# Interface mutations in a minibinder against histone chaperone Asf1

Target, histone chaperone Asf1: MAKVQLCNVVVLDNPSPFQNPFQFELTFECIEELKEDLEWKMIYVGSAESEEHDQILDTIYVGPIPEGKHMFVFQTYPPDVSKIPVADALGVTVVLLTCAYRGQEFVRVGYFINNEYTEPELKENPPAQPQFDKVVRSILASEPRVSRFKINWDDTETNRQPEGSVMSANNEVGFSEDSQSAMEVM

Starting binder: MKILKKDYDVYKKNLTPEKLLALVQEMEPDVKEEDFKNAEKPDIKVLEEDPDNLRVQVILLMKDGKTEFILHLEFDKNGKLIDKVVAKRPAR

In silico complex, binder last:
């Protein structure tokens, strides 16, 4: 049974200028006190064709974590625009929120993002080089893509697993409907 | 920013350098007040404030430039601390 359950994510400052920080309000429940920190990570997926262009925007370590529900605003750096391929700068991109315990990722939340100009002349005649100061970022906050992975929560005997190696995953859309209830039933 | 009257005591009594340091030391016992750039004037942002609740973010910056500590503190209508989250953010 998972010792930590991500209950909800609220996307703040949305829509926003492209280069604003991401701000995600996380609500999670710790069922049993943890001996190590939680590792939260935000990843910008700049190109659907290759992970080579993924950017880790931020990593934070949260602890010590007592039993109960907790709320935290994870504010991250925006993506480095110089590392975004021109072909992928506008349109649909992805941001991923992950949490790991002892090197084992147990939850991953993905959001689709629309990046577009709002000025009509830029929309009709987009420049060859993106003008990111004119780009509005819109996160599709109502449709989080939630993946949950079974990990070893035992602090006493277990080797850490590599990120993403867990075979059993529970994939859902949305938090507010079933995420908390599904975890509690399991 | 205008704060509610119920919250003045929280600011004066619970968000002091001594109290904030004690919270960081729960995570990192060896950290000292002298290690911070901003211990006397921490960066405090109100995340939520209404008659029943106060939620604040506090950012403490290390002098060595390698670490930030981010605290999220929630207080009830009586100014009692009801939740705390302490985060460590390594610098890039």
């Amino acid at each position: 049974m998972a010792k930590v359950q991500l209950c909800n994510v609220v996307v703040l400052d949305n829509p926003s200028p492209f280069q604003n920080p991401f701000q995600f309000e996380l609500t999670f429940e710790c069922i049993e006190e943890l001996k190590e920190d939680l590792e939260w990570k935000m990843i910008y997926v700049g190109s659907a064709e290759s992970e080579e262009h993924d950017q880790i925007l931020d990593t934070i370590y949260v602890g010590p974590i007592p039993e109960g529900k907790h709320m935290f605003v994870f504010q991250t750096y925006p993506p480095d625009v110089s590392k975004i391929p021109v072909a992928d700068a506008l349109g649909v991109t992805v941001v991923l929120l992950t949490c790991a315990y002892r090197g084992q990722e147990f939850v991953r939340v993905g959001y689709f993002i629309n990046n577009e100009y709002t000025e009509p002349e830029l929309k009709e005649n987009p420049p060859a080089q993106p003008q990111f100061d004119k780009v509005v970022r819109s996160i599709l906050a109502s449709e989080p893509r939630v993946s949950r992975f079974k990990i070893n929560w035992d602090d006493t005997e277990t080797n850490r697993q590599p990120e993403g190696s867990v075979m059993s995953a529970n994939n859902e859309v949305g938090f507010s409907e079933d995420s908390q209830s599904a975890m509690e039933v399991m | 920013m205008k704060i509610l009257k119920k919250d003045y005591d929280v600011y004066k009594k619970n968000l002091t350098p001594e109290k904030l340091l004690a919270l960081v030391q729960e995570m990192e016992p060896d950290v000292k007040e002298e290690d911070f750039k901003n211990a006397e004037k921490p960066d405090i942002k109100v995340l939520e404030e209404d008659p029943d609740n106060l939620r604040v973010q506090v950012i403490l910056l290390m002098k060595d430039g390698k670490t930030e500590f981010i605290l999220h503190l929630e207080f009830d209508k009586n100014g009692k601390l009801i939740d705390k989250v302490v985060a460590k953010r390594p610098a890039r």

All structures and changes in binding described here were computed predictions, and none was measured.

## Strand 4 and its surroundings

The first design carried V85Q, on strand 4 of the binder, and was expected to hurt binding relative to the starting sequence, which served as the baseline. V85 had packed against target H70 and F72. Glutamine hydrogen-bonded to H70 and, along with binder A87, reached target V62, but it lost F72. The new polar contact apparently did not make up for the lost aromatic packing.

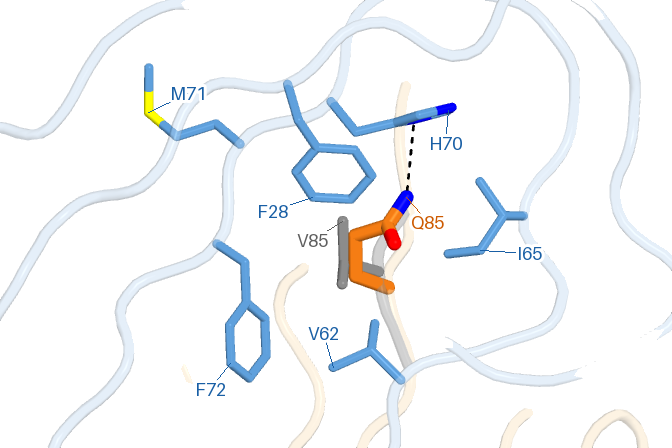
Binder mutation V85Q near target V62, H70 and F72, with the old side chain in gray, the new one in orange and target residues in blue. Only one of the repeated predictions is pictured each time, with dashes for its possible hydrogen bonds; the description keeps to bonds found in a majority of the models.

R92K, in the binder's C-terminal loop, was expected to make little difference and was not kept. Lysine lay against target Y77 as arginine had, suggesting that either long, basic side chain could cover this ring.

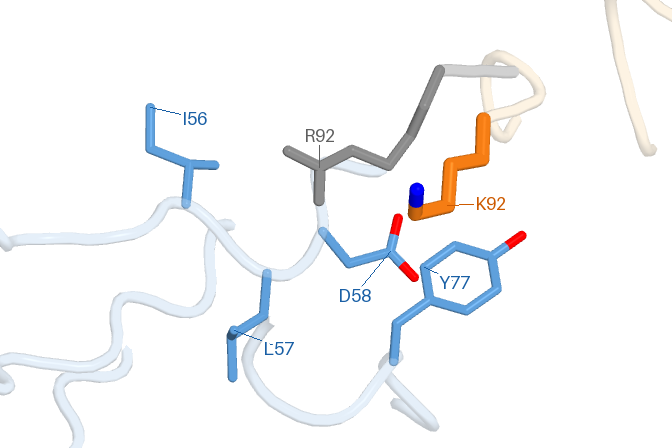
Binder mutation R92K with target I56, L57, D58 and Y77.

On strand 4, V85L was predicted to be neutral. Leucine retained target H70 and F72 and extended to F28 and V62, while binder K45 gained a hydrogen bond to target Q23. The site seemed to have room for a larger aliphatic group without rewarding it, and valine stayed.

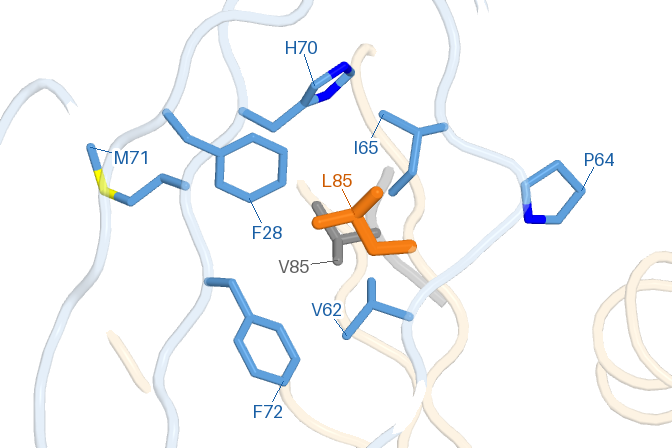
Binder mutation V85L with target F28, V62, H70 and F72.

The strand 3 mutation E68Y was expected to hurt and was discarded. Glutamate had only grazed target Y77, and tyrosine found no stable contact with the target. So small a change in contacts did not explain the loss.

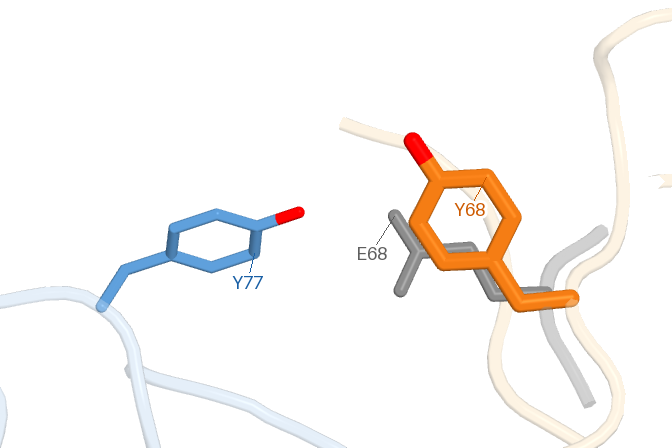
Binder mutation E68Y with target Y77.

Neither help nor harm was expected from D83E, on strand 4. Aspartate had hydrogen-bonded to target H70 and to the backbone of target M71. The longer glutamate kept only the H70 bond, while binder K88 gained packing against target Y61. The M71 bond appeared dispensable, and the baseline was unchanged.

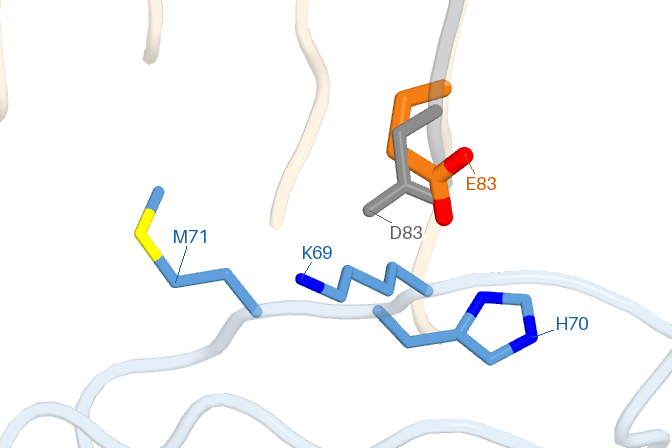
Binder mutation D83E with target K69, H70 and M71.

## Helix 2 and strand 4 along the target's strands

M27E, in helix 2 of the binder, was expected to hurt binding. Methionine had lain across target Y61, V62 and G63, whereas glutamate only brushed G63 and P64. A charged group was probably a poor substitute for nonpolar packing here, even with a new salt bridge between binder K88 and target D37. Methionine was retained.

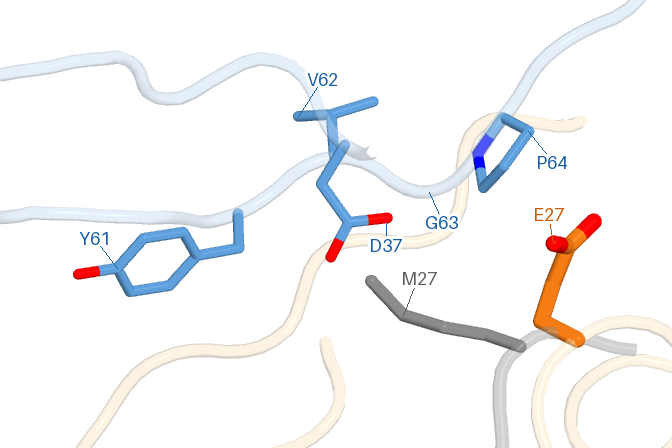
Binder mutation M27E with target D37, Y61, V62, G63 and P64.

V86N left predicted binding about where it was and was not adopted. This strand 4 position bonded to target G63 from backbone to backbone, which asparagine did as well as valine. Additional packing of binder A87 on target V62 and of binder K88 on target Y61 brought no evident benefit.

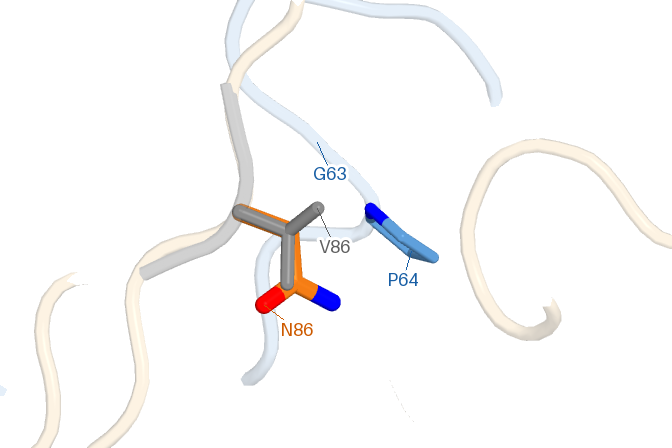
Binder mutation V86N with target G63 and P64.

At the adjacent position, V85S was expected to hurt severely. The complex could not be modelled with confidence, so the contacts of serine were unknown. A small, polar side chain plausibly could not replace the packing of valine against target H70 and F72.

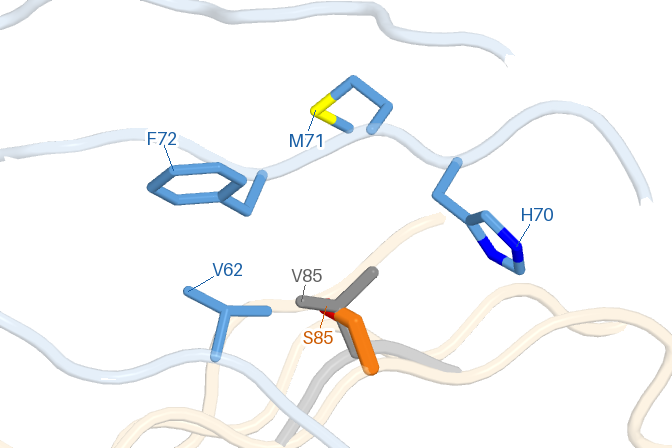
Binder mutation V85S with target V62, H70, M71 and F72.

Severe harm was also expected from V85K. Again no reliable binding arrangement emerged, leaving the cause uncertain, although burying a charge where valine had met target H70 and F72 would probably be costly. The baseline kept V85.

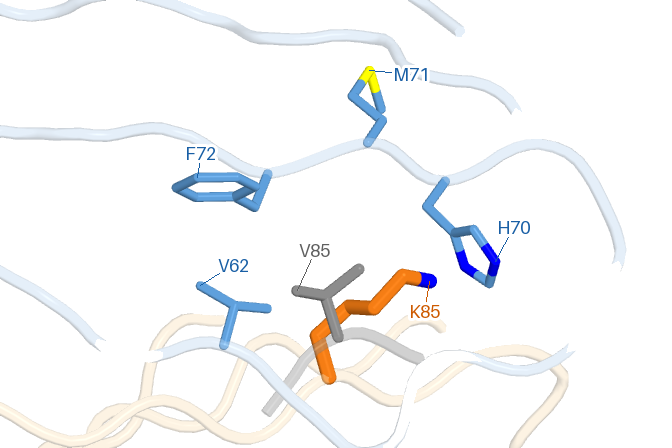
Binder mutation V85K with target V62, H70, M71 and F72.

Further along strand 4, the charge reversal K88D was expected to hurt and was rejected. The main-chain hydrogen bond to target Y61 survived and binder A87 gained contact with target V62, but binder R89 lost its packing on target Y77. Aspartate may also have been unfavorable near a target surface bearing the acidic D37 and D58.

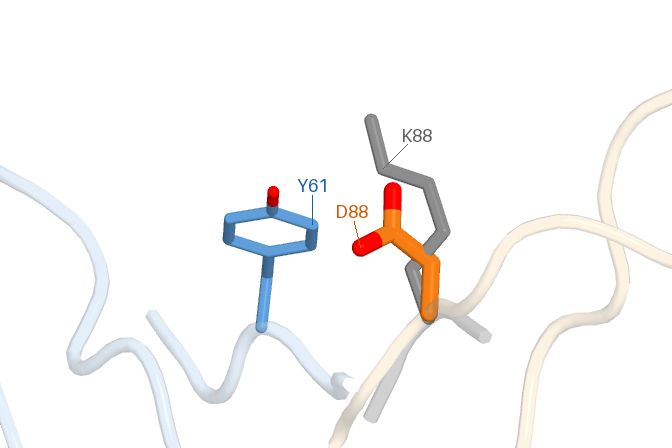
Binder mutation K88D with target Y61.

D83T was expected to have little effect and was not carried forward. Threonine gave up the hydrogen bonds to target H70 and M71 and made no lasting contact of its own, while binder K88 settled against target Y61. Those bonds may have been worth little, as is common when water can satisfy the same groups.

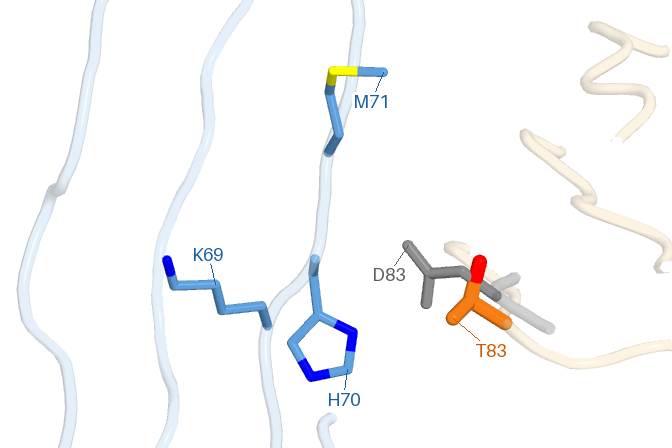
Binder mutation D83T with target K69, H70 and M71.

V86I was expected to help, and this design became the baseline. Isoleucine preserved the backbone hydrogen bond to target G63 and added no contact that explained the gain. One possibility is that a larger side chain, still β-branched, supported strand 4 in its bound shape.

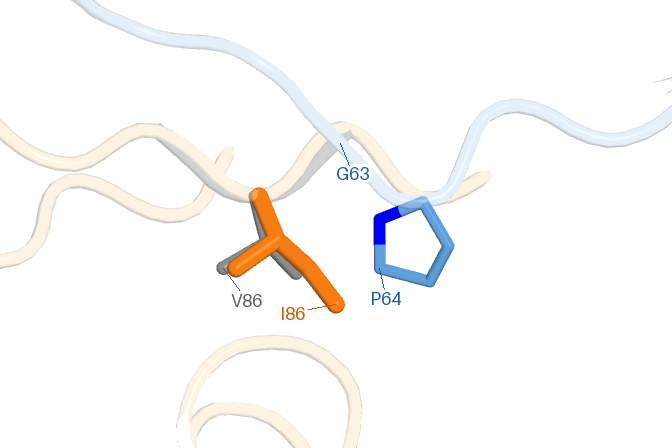
Binder mutation V86I with target G63 and P64.

Added to the V86I baseline, M27I was expected to hurt greatly. Isoleucine packed against target P64 instead of Y61, V62 and G63. Elsewhere, binder E26 lost target P64 and binder R89 lost target Y77, while binder I70 gained target F72 and binder A87 gained target V62 and F72. The shorter, branched residue seemed to shift the wider interface unfavorably, and it was dropped.

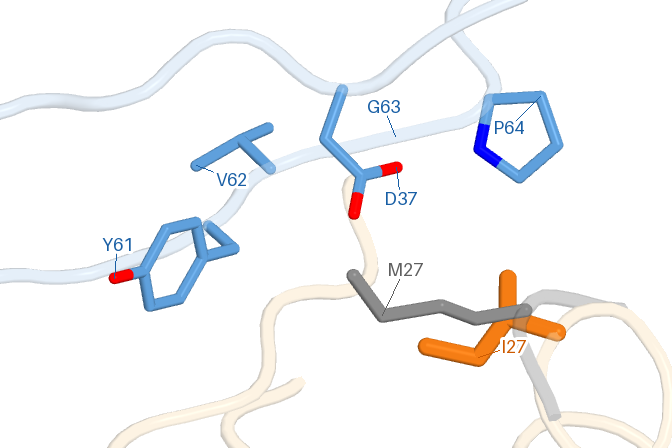
Binder mutation M27I with target Y61, V62, G63 and P64.

No appreciable change was predicted for D83S, so aspartate remained. Like threonine, serine lost the bonds to target H70 and M71, and binder K88 again picked up target Y61. Three neutral replacements suggested that position 83 contributed little.

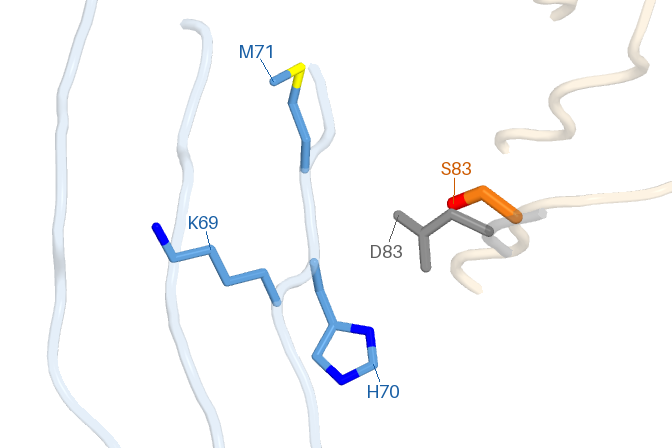
Binder mutation D83S with target K69, H70 and M71.

In helix 2, M27L was expected to hurt badly and was set aside. Leucine kept target G63 but no longer reached Y61 or V62. Together with the glutamate and isoleucine designs, this implied that the site called for the reach and flexibility of methionine as well as its nonpolar character.

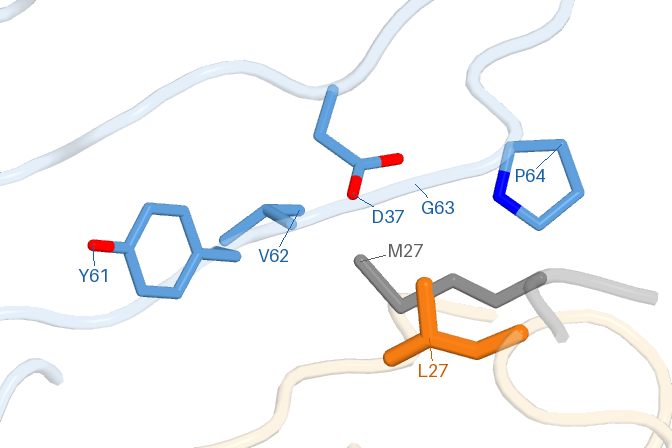
Binder mutation M27L with target Y61, V62, G63 and P64.

## Strand 1 and the C-terminal loop

L47V, on strand 1, was expected neither to help nor to hurt and was not kept. In this baseline leucine touched target V73 only lightly, and the shorter valine fell out of contact, while binder R89 gained a hydrogen bond to the backbone of target Q75. There was apparently little packing to lose.

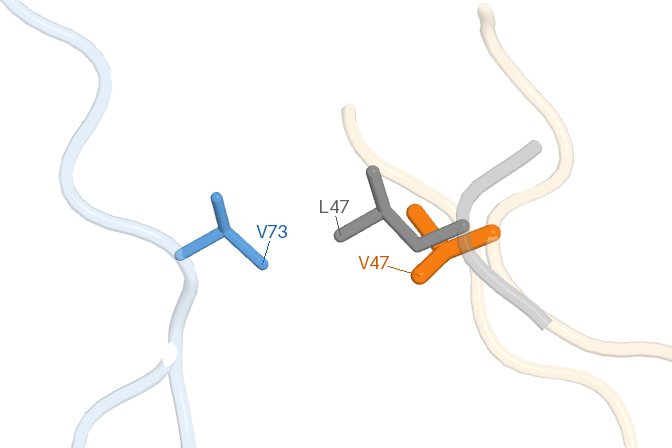
Binder mutation L47V with target V73.

On the same strand, K45R was expected to help and joined V86I in the baseline. Lysine had scarcely reached target Q23 and Q75, whereas arginine hydrogen-bonded to both. Its greater length and the several donors of its guanidinium group probably allowed it to bridge the two glutamines.

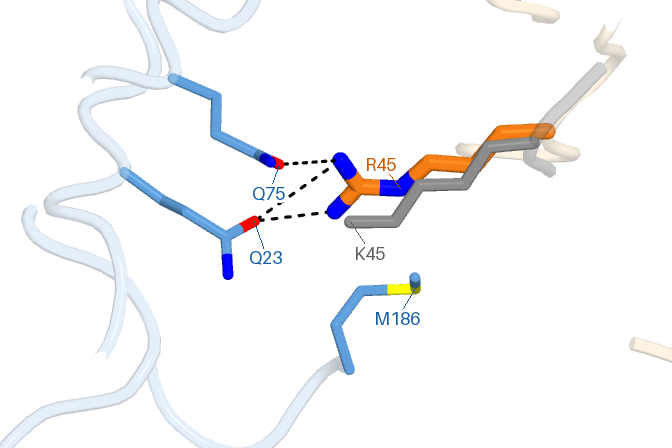
Binder mutation K45R with target Q23, Q75 and M186.

A91V, in the C-terminal loop, was expected to help further and was retained. Alanine had made no persistent contact, and valine just grazed target Y77. Extra nonpolar surface beside the ring may have contributed, but so light a contact was at most a partial explanation.

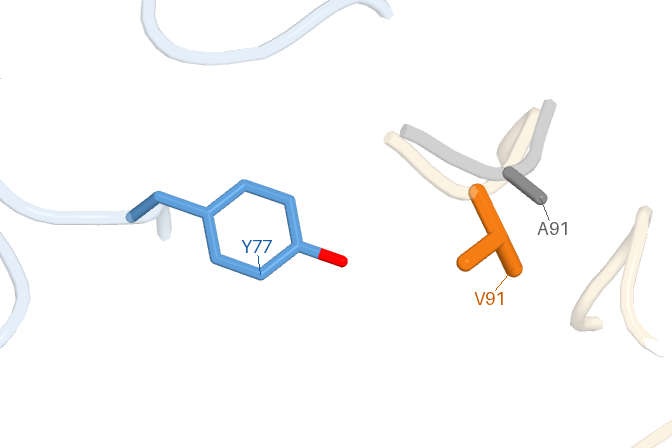
Binder mutation A91V with target Y77.

## The whole interface

The best design combined K45R, V86I and A91V. It was predicted to bind far better than the starting binder, and its interface was modelled with confidence.

Final binder: MKILKKDYDVYKKNLTPEKLLALVQEMEPDVKEEDFKNAEKPDIRVLEEDPDNLRVQVILLMKDGKTEFILHLEFDKNGKLIDKVIAKRPVR

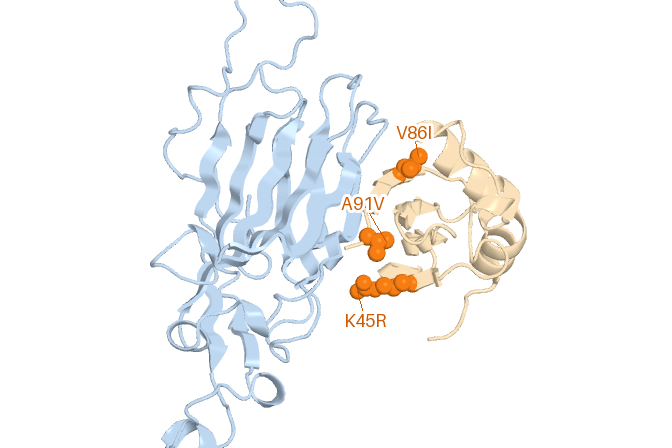
The final complex, with the target in pale blue, the binder in pale orange and side chains that differ from the start as orange spheres.

The predictions favored a binder anchored by two nonpolar side chains. Position 27 needed the long, flexible methionine against target Y61 and V62, and position 85 needed an aliphatic residue, valine or leucine, against target H70 and F72. Backbone hydrogen bonds from binder positions 86 and 88 joined strand 4 to target G63 and Y61, with isoleucine preferred at 86 and lysine over aspartate at 88. Binder H72 on target F72 and V73, and binder R89 in a salt bridge with target D58, also formed part of the interface but were never varied.

Around these anchors, the predictions favored arginine at binder position 45 to engage target Q23 and Q75, and valine at 91 beside target Y77. Binder positions 47, 83 and 92 tolerated the replacements tried. The models argued against polar or charged residues at 85, glutamate or the branched leucine and isoleucine at 27, aspartate at 88 and tyrosine at 68.